The starting design was a nanobody that sat against an aldehyde-activating protein from an unclassified Rhizobacter, using all three of its CDR loops and a little of its framework.

Target sequence: MHQGSCHCGAVRLTLPSTPEVATDCNCSLCRRIGGPWVYFEFGTVTIEGHPGSTEAYVQGDKTLRTIRCRHCGCVTHWEPIDVKAGARHGVHLGNFDPRLIASVRVRKFDGADTWKFLDE

Starting nanobody: QVQLQESGGGLVQAGGSLRLTCALSERSYNLLAVGWFRQPPGKEREFVASLMVFDVGGHYTDSVKGRFTISRDNAENTLYLQMNSLKTEDTAVYYCAARDLDSTSGRGGADYWGQGTQVTVSS

Everything said here about binding was estimated from computed structures and has not been tested by experiment. Residues are numbered sequentially along each chain, not by an antibody scheme.

The binder's CDR2 lay beside the target's Cys27 and Leu64, with Phe54 against a largely hydrophobic patch. Its CDR1 and CDR3 both reached the target's Arg88, while side chains from the loops and the framework gathered around the target's Trp115. Each variant was compared with the parent sequence, meaning the best design up to that point.

We began in CDR1 with L32Y, which was predicted to be neutral. Leu32 had rested on the target's Phe109, and tyrosine did the same while also reaching Cys25. However, the binder's Met52 left Phe109 and its Asp100 lost a salt bridge to the target's Arg88. Gains and losses may have cancelled, and leucine stayed.

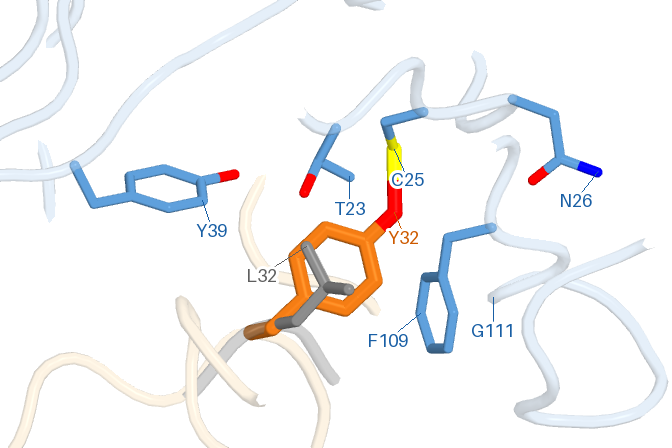
L32Y near the target's Cys25 and Phe109, with the old side chain in gray, the new one in orange and target residues in blue. The close-ups each come from a single predicted structure, whose polar contacts are dashed; the discussion ignores those that don't recur across predictions.

Next came E26Q, V34W and D100Y, which together left predicted binding about the same. Position 26 in CDR1 went from grazing the target's Lys84 to making no lasting contact, and position 34 only brushed Trp115 with either side chain. In CDR3, tyrosine gave up the salt bridge from Asp100 to the target's Arg88, so that bridge looked dispensable in this combination. The parent sequence was retained.

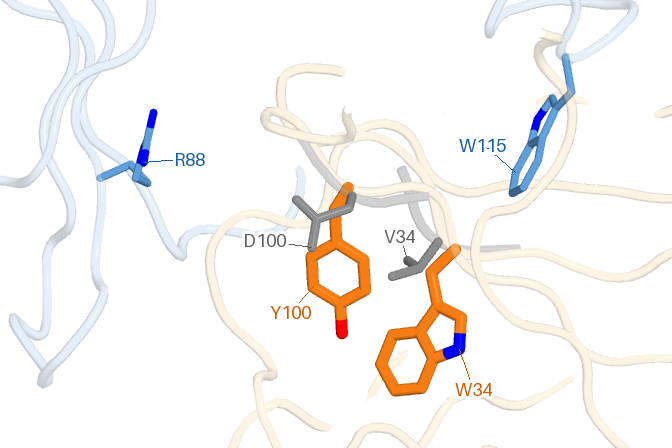
V34W and D100Y, shown with the target's Arg88 and Trp115.

The combination of S50T, R99V and G109F scored about level with the parent sequence. In CDR2, Thr50 kept serine's hydrogen bond to the target's Trp115 but not the one to the Gly111 backbone. In CDR3, Val99 still lay on the target's Phe109 and Trp115 but fell short of Phe117, while the new phenylalanine found the target's Lys116. None of these mutations was kept.

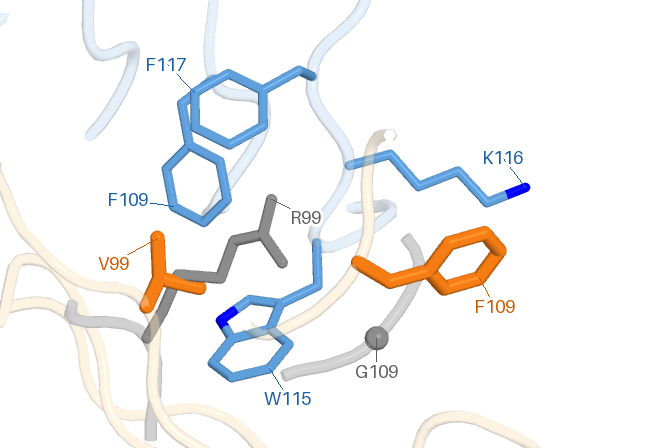
R99V and G109F beside the target's Phe109, Trp115, Lys116 and Phe117.

D102Q, in CDR3, was predicted to strengthen binding. Aspartate had formed a salt bridge with the target's Arg88. Glutamine held that arginine by a hydrogen bond instead and also packed against the target's Tyr39, so a longer, neutral side chain apparently suited this spot. In CDR1, the binder's Ser28 gained hydrogen bonds to the target's Asp61 and Thr63, and Tyr29 met Leu64. This variant became the parent sequence.

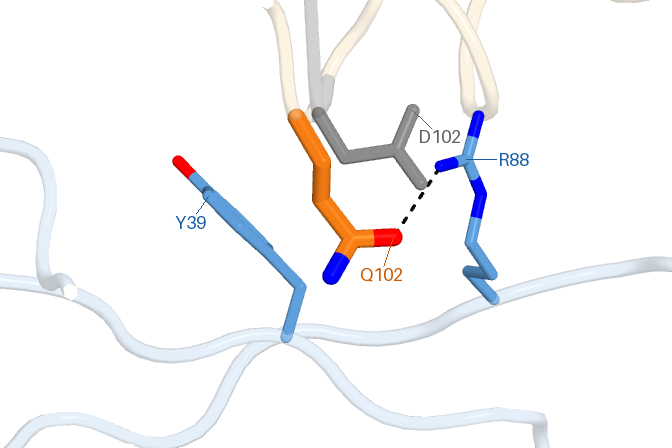
D102Q with the target's Tyr39 and Arg88.

For F54V, in CDR2, the predicted effect was positive. Phenylalanine had spread across the target's Cys27, Leu29, Cys30, Trp37, Leu64, Thr66 and Trp78, whereas valine touched only Cys27 and Leu29. That loss of packing did not explain the gain, but hydrogen bonds appeared elsewhere, from the binder's Val53, His59 and Arg107 to the target's backbone at Asp61, Ala112 and Phe117, respectively. Perhaps removing the ring let the nanobody settle differently. Val54 was carried forward along with Gln102.

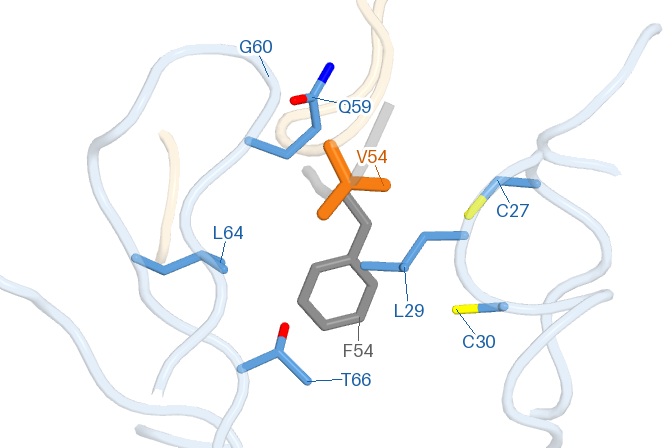
F54V among the target's Cys27, Leu29, Cys30, Leu64 and Thr66.

At the same position, V54L gave a poorer predicted binder. Leucine exchanged valine's partners for the target's Trp37, Leu64 and Trp78, and its backbone hydrogen-bonded to Gln59. Meanwhile the binder's Ser28 and Tyr29 lost their hold on the target's Asp61, Thr63 and Leu64. In this setting the extra packing may not have paid for that rearrangement, and valine remained.

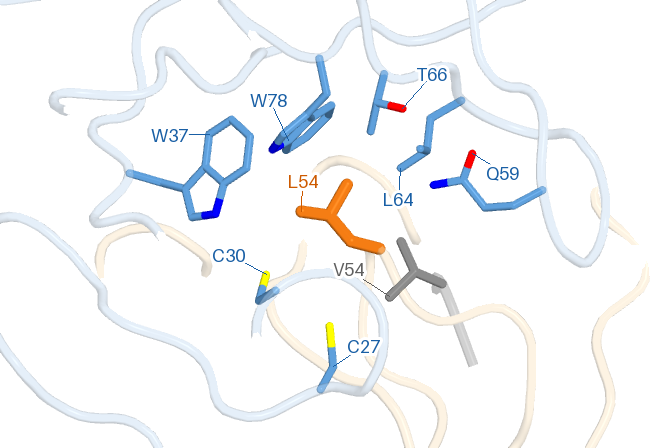
V54L with the target's Trp37, Gln59, Leu64 and Trp78.

N30Q, in CDR1, was predicted to be strongly deleterious. Asparagine had hydrogen-bonded to the target's backbone at Gly86 and Arg88. Glutamine kept the link to Arg88 and packed on Ala87, but missed Gly86, and the binder's neighboring Tyr29 came away from the target's Thr63, Leu64 and Trp78. Backbone hydrogen bonds need precise spacing, and one extra methylene was probably too much. Asn30 stayed.

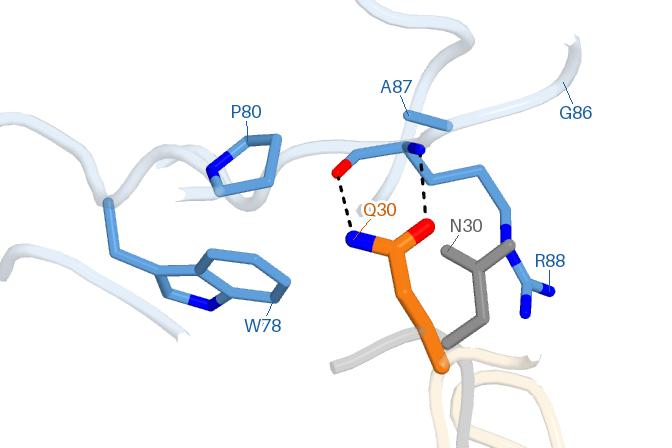
N30Q beside the target's Gly86, Ala87 and Arg88.

A variant carrying V34M, V54L and G58A was inferior by the score. Met34 hardly reached the target's Trp115, just like valine, and position 58 in CDR2 made no stable contact before or after. Leu54 moved onto the target's Cys30, Trp37, Leu64 and Trp78, and the CDR1 contacts with Asp61, Thr63 and Leu64 disappeared again. The pattern resembled V54L alone, and the parent sequence was unchanged.

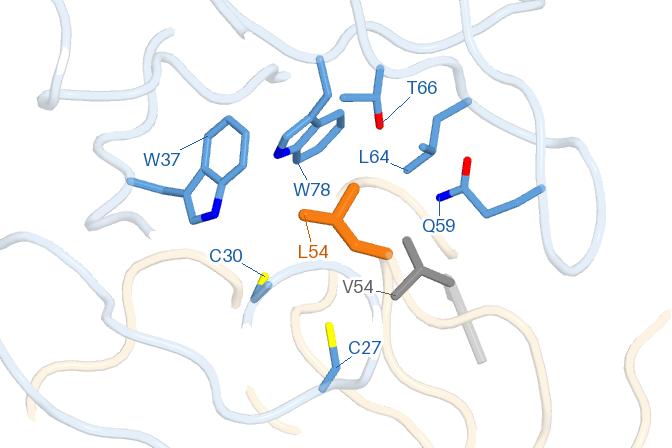
V54L among the target's Cys30, Trp37, Leu64 and Trp78.

V53N, in CDR2, was predicted to weaken binding greatly. Asparagine preserved both the backbone hydrogen bond to the target's Asp61 and the packing on Leu64, so the local contacts offered little explanation. A polar amide may have been a poor partner for that leucine. Farther away, the binder's His59 and Gly109 lost hydrogen bonds to the target's Ala112 and Trp115. The variant was set aside.

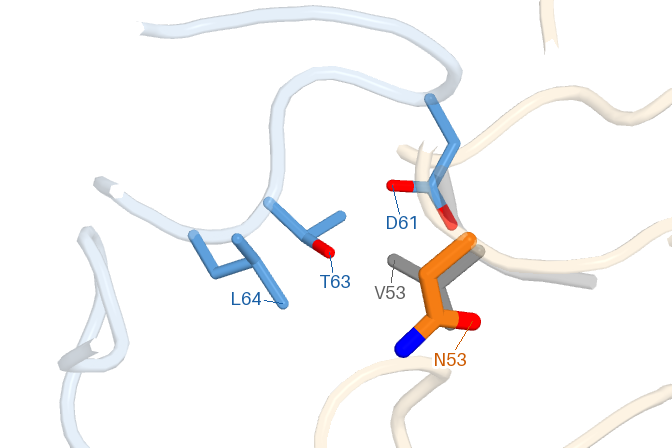
V53N near the target's Asp61, Thr63 and Leu64.

With R99V on its own, the predicted effect was strongly negative. Valine still touched the target's Phe109, Trp115 and Phe117, and it removed a positive charge from near the target's Arg107. But it could not make arginine's hydrogen bond to the Trp115 backbone, and CDR1 contacts were lost too. That bond had been absent from the starting design, which might explain why R99V was tolerated there, although its companion mutations could also have compensated. Arg99 was kept.

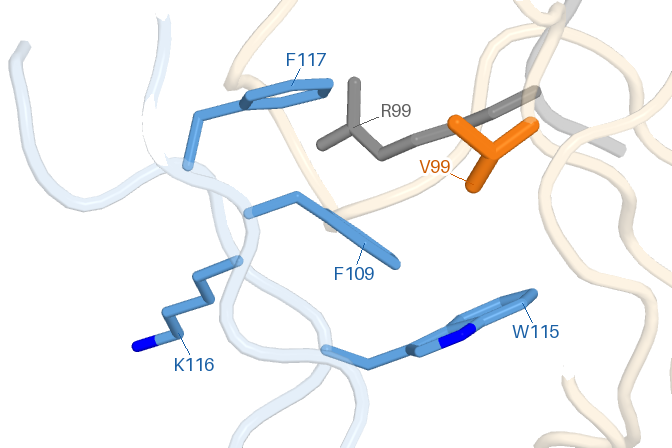
R99V against the target's Phe109, Trp115 and Phe117.

G106L, also in CDR3, produced a much poorer predicted binder. Glycine had only skimmed the target's Arg107, Phe117 and Glu120, and leucine merely grazed Arg105 and Arg107. Close by, the binder's Arg107 and Gly109 lost backbone hydrogen bonds to the target's Phe117 and Trp115. Glycine can adopt backbone angles that leucine finds costly, so it may have been shaping this loop, and it stayed.

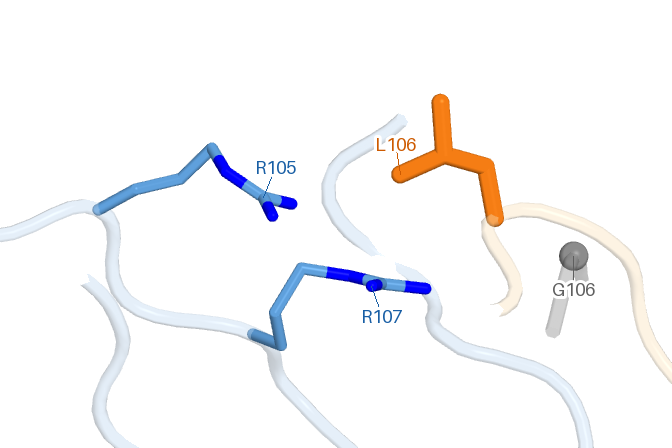
G106L near the target's Arg105 and Arg107.

S103R was far inferior by the score. This CDR3 serine had packed against the target's Phe117 and hydrogen-bonded through its backbone to Arg107. The variant could not be placed reliably, so its contacts were unknown. A long, positive side chain next to a target arginine might have brought both crowding and repulsion. The parent sequence stood.

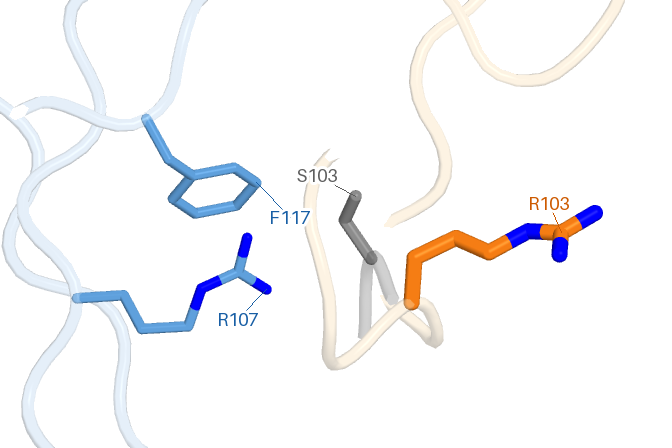
S103R with the target's Arg107 and Phe117.

Together, V53N, Q102N and R107G were predicted to be deleterious. Asn53 again kept valine's contacts with the target's Asp61 and Leu64. The shorter Asn102 lost the hydrogen bond to the target's Arg88 and scarcely reached Tyr39. Glycine at binder position 107 preserved the backbone pairing with the target's Phe117, but shed the packing on Lys116 and Glu120, along with a like charge near that lysine. The separate effects could not be untangled, and none of the mutations was adopted.

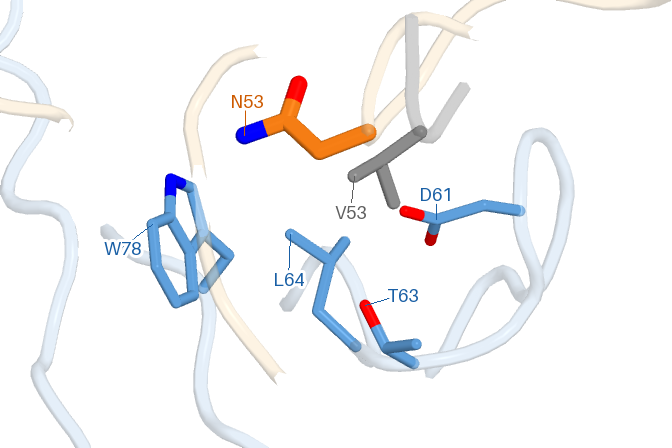
V53N with the target's Asp61, Thr63, Leu64 and Trp78.

We then came to V34M, V53N and V54L, a combination that was superior by the score. Met34 still made only glancing contact with the target's Trp115. Asn53 now left the target's Asp61 and Leu64 to lie against Trp78, while Leu54 packed on Cys30, Trp37, Leu64 and Trp78 and made a backbone hydrogen bond to Gln59. The CDR1 contacts of Ser28 and Tyr29 with Asp61, Thr63 and Leu64 went once more, but Tyr29 gained a hydrogen bond to the target's Lys84 backbone.

V53N and V54L had each been predicted to weaken binding alone. One reading is that, with leucine covering the hydrophobic patch, asparagine could take up a more suitable position. A contribution from Met34 could not be excluded, and all three mutations entered the parent sequence.

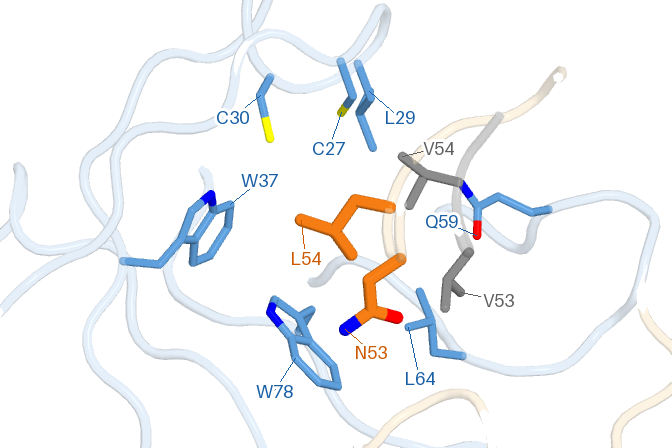
V53N and V54L among the target's Cys30, Trp37, Gln59, Leu64 and Trp78.

For A33M, S105H and G109V, the predicted effect was negative by a wide margin. Ala33 in CDR1 had nestled against the target's Phe109 and Trp115. In CDR3, the backbones of Ser105 and Gly109 had hydrogen-bonded to the target's Arg107 and Thr114, respectively. Every replacement was bulkier, which suggested crowding, but the model found no dependable pose and no single mutation could be blamed. The variant was dropped.

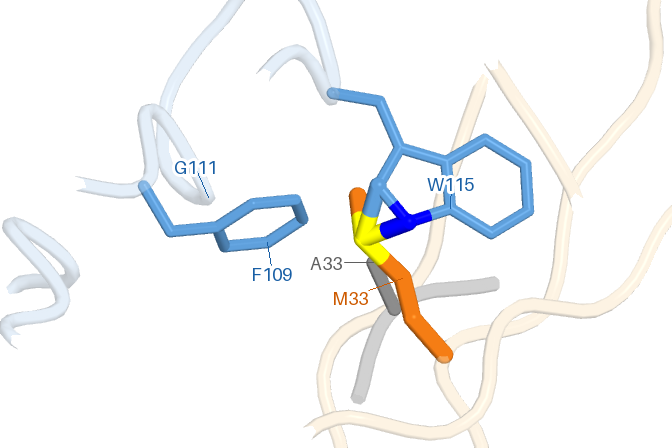
A33M beside the target's Phe109, Gly111 and Trp115.

Combining Y29K, N53S and A97G made a far poorer predicted binder. Tyr29 had packed on the target's Thr63, Pro80 and Ala87 and hydrogen-bonded to the backbone of Asp82 and Lys84. Asn53 had rested on the target's Trp78, and Ala97 of CDR3 on Trp115. The variant's placement was too uncertain to read, though losing an aromatic ring and shortening the other side chains plausibly removed useful packing. The parent sequence was retained.

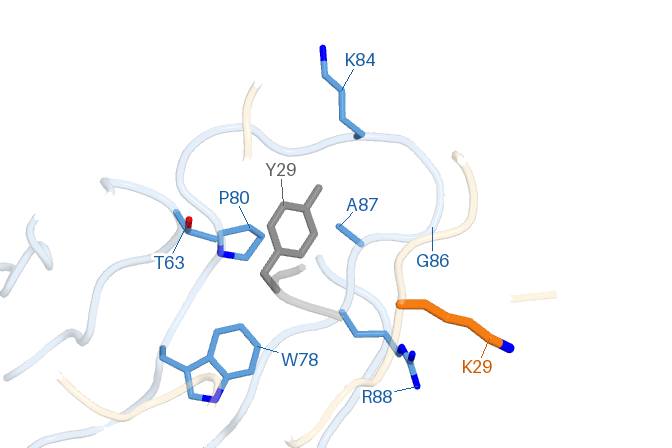
Y29K, laid onto the earlier design's pose, with the target's Thr63, Pro80, Lys84 and Ala87.

The best design overall therefore differed from the start by V34M, V53N, F54L and D102Q. It was a far better predicted binder than the starting nanobody, and its interface was modeled with confidence.

Final nanobody: QVQLQESGGGLVQAGGSLRLTCALSERSYNLLAMGWFRQPPGKEREFVASLMNLDVGGHYTDSVKGRFTISRDNAENTLYLQMNSLKTEDTAVYYCAARDLQSTSGRGGADYWGQGTQVTVSS

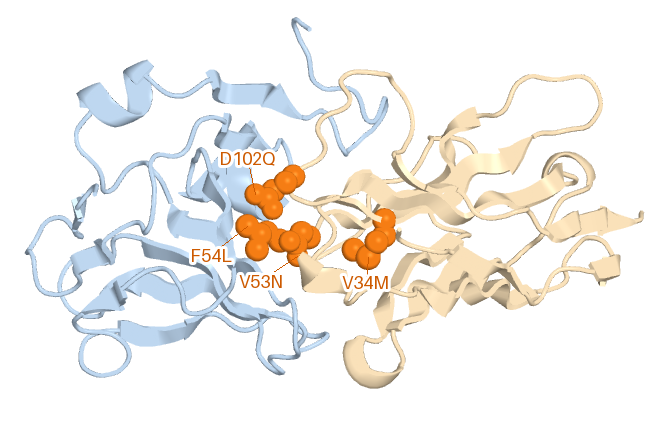
The whole final complex, with the target in pale blue, the binder in pale orange and the side chains that differ from the start as orange spheres.

So what did this target want? Around its Phe109, Trp115 and Phe117, the predictions favored a close fit, supplied by the binder's Leu32, Ala33, Phe37, Met52 and Ala97, with Arg99 both packing and bonding to the target's backbone. Near its Tyr39 and Arg88, they favored a neutral amide with glutamine's reach at binder position 102 and the shorter asparagine at 30, alongside an aromatic Tyr29, although that residue was never changed alone. At its Trp37, Leu64 and Trp78, they favored an aliphatic side chain at binder position 54, chosen together with its neighbors: valine beside Val53, or, better still, leucine with Asn53 and Met34.

The predictions argued against lengthening Asn30, shortening Arg99, putting arginine at 103 or leucine at 106, and introducing Asn53 or Leu54 alone into the Val53 and Val54 loop. They favored keeping the small residues of CDR3 small, and judging CDR2 mutations in combination.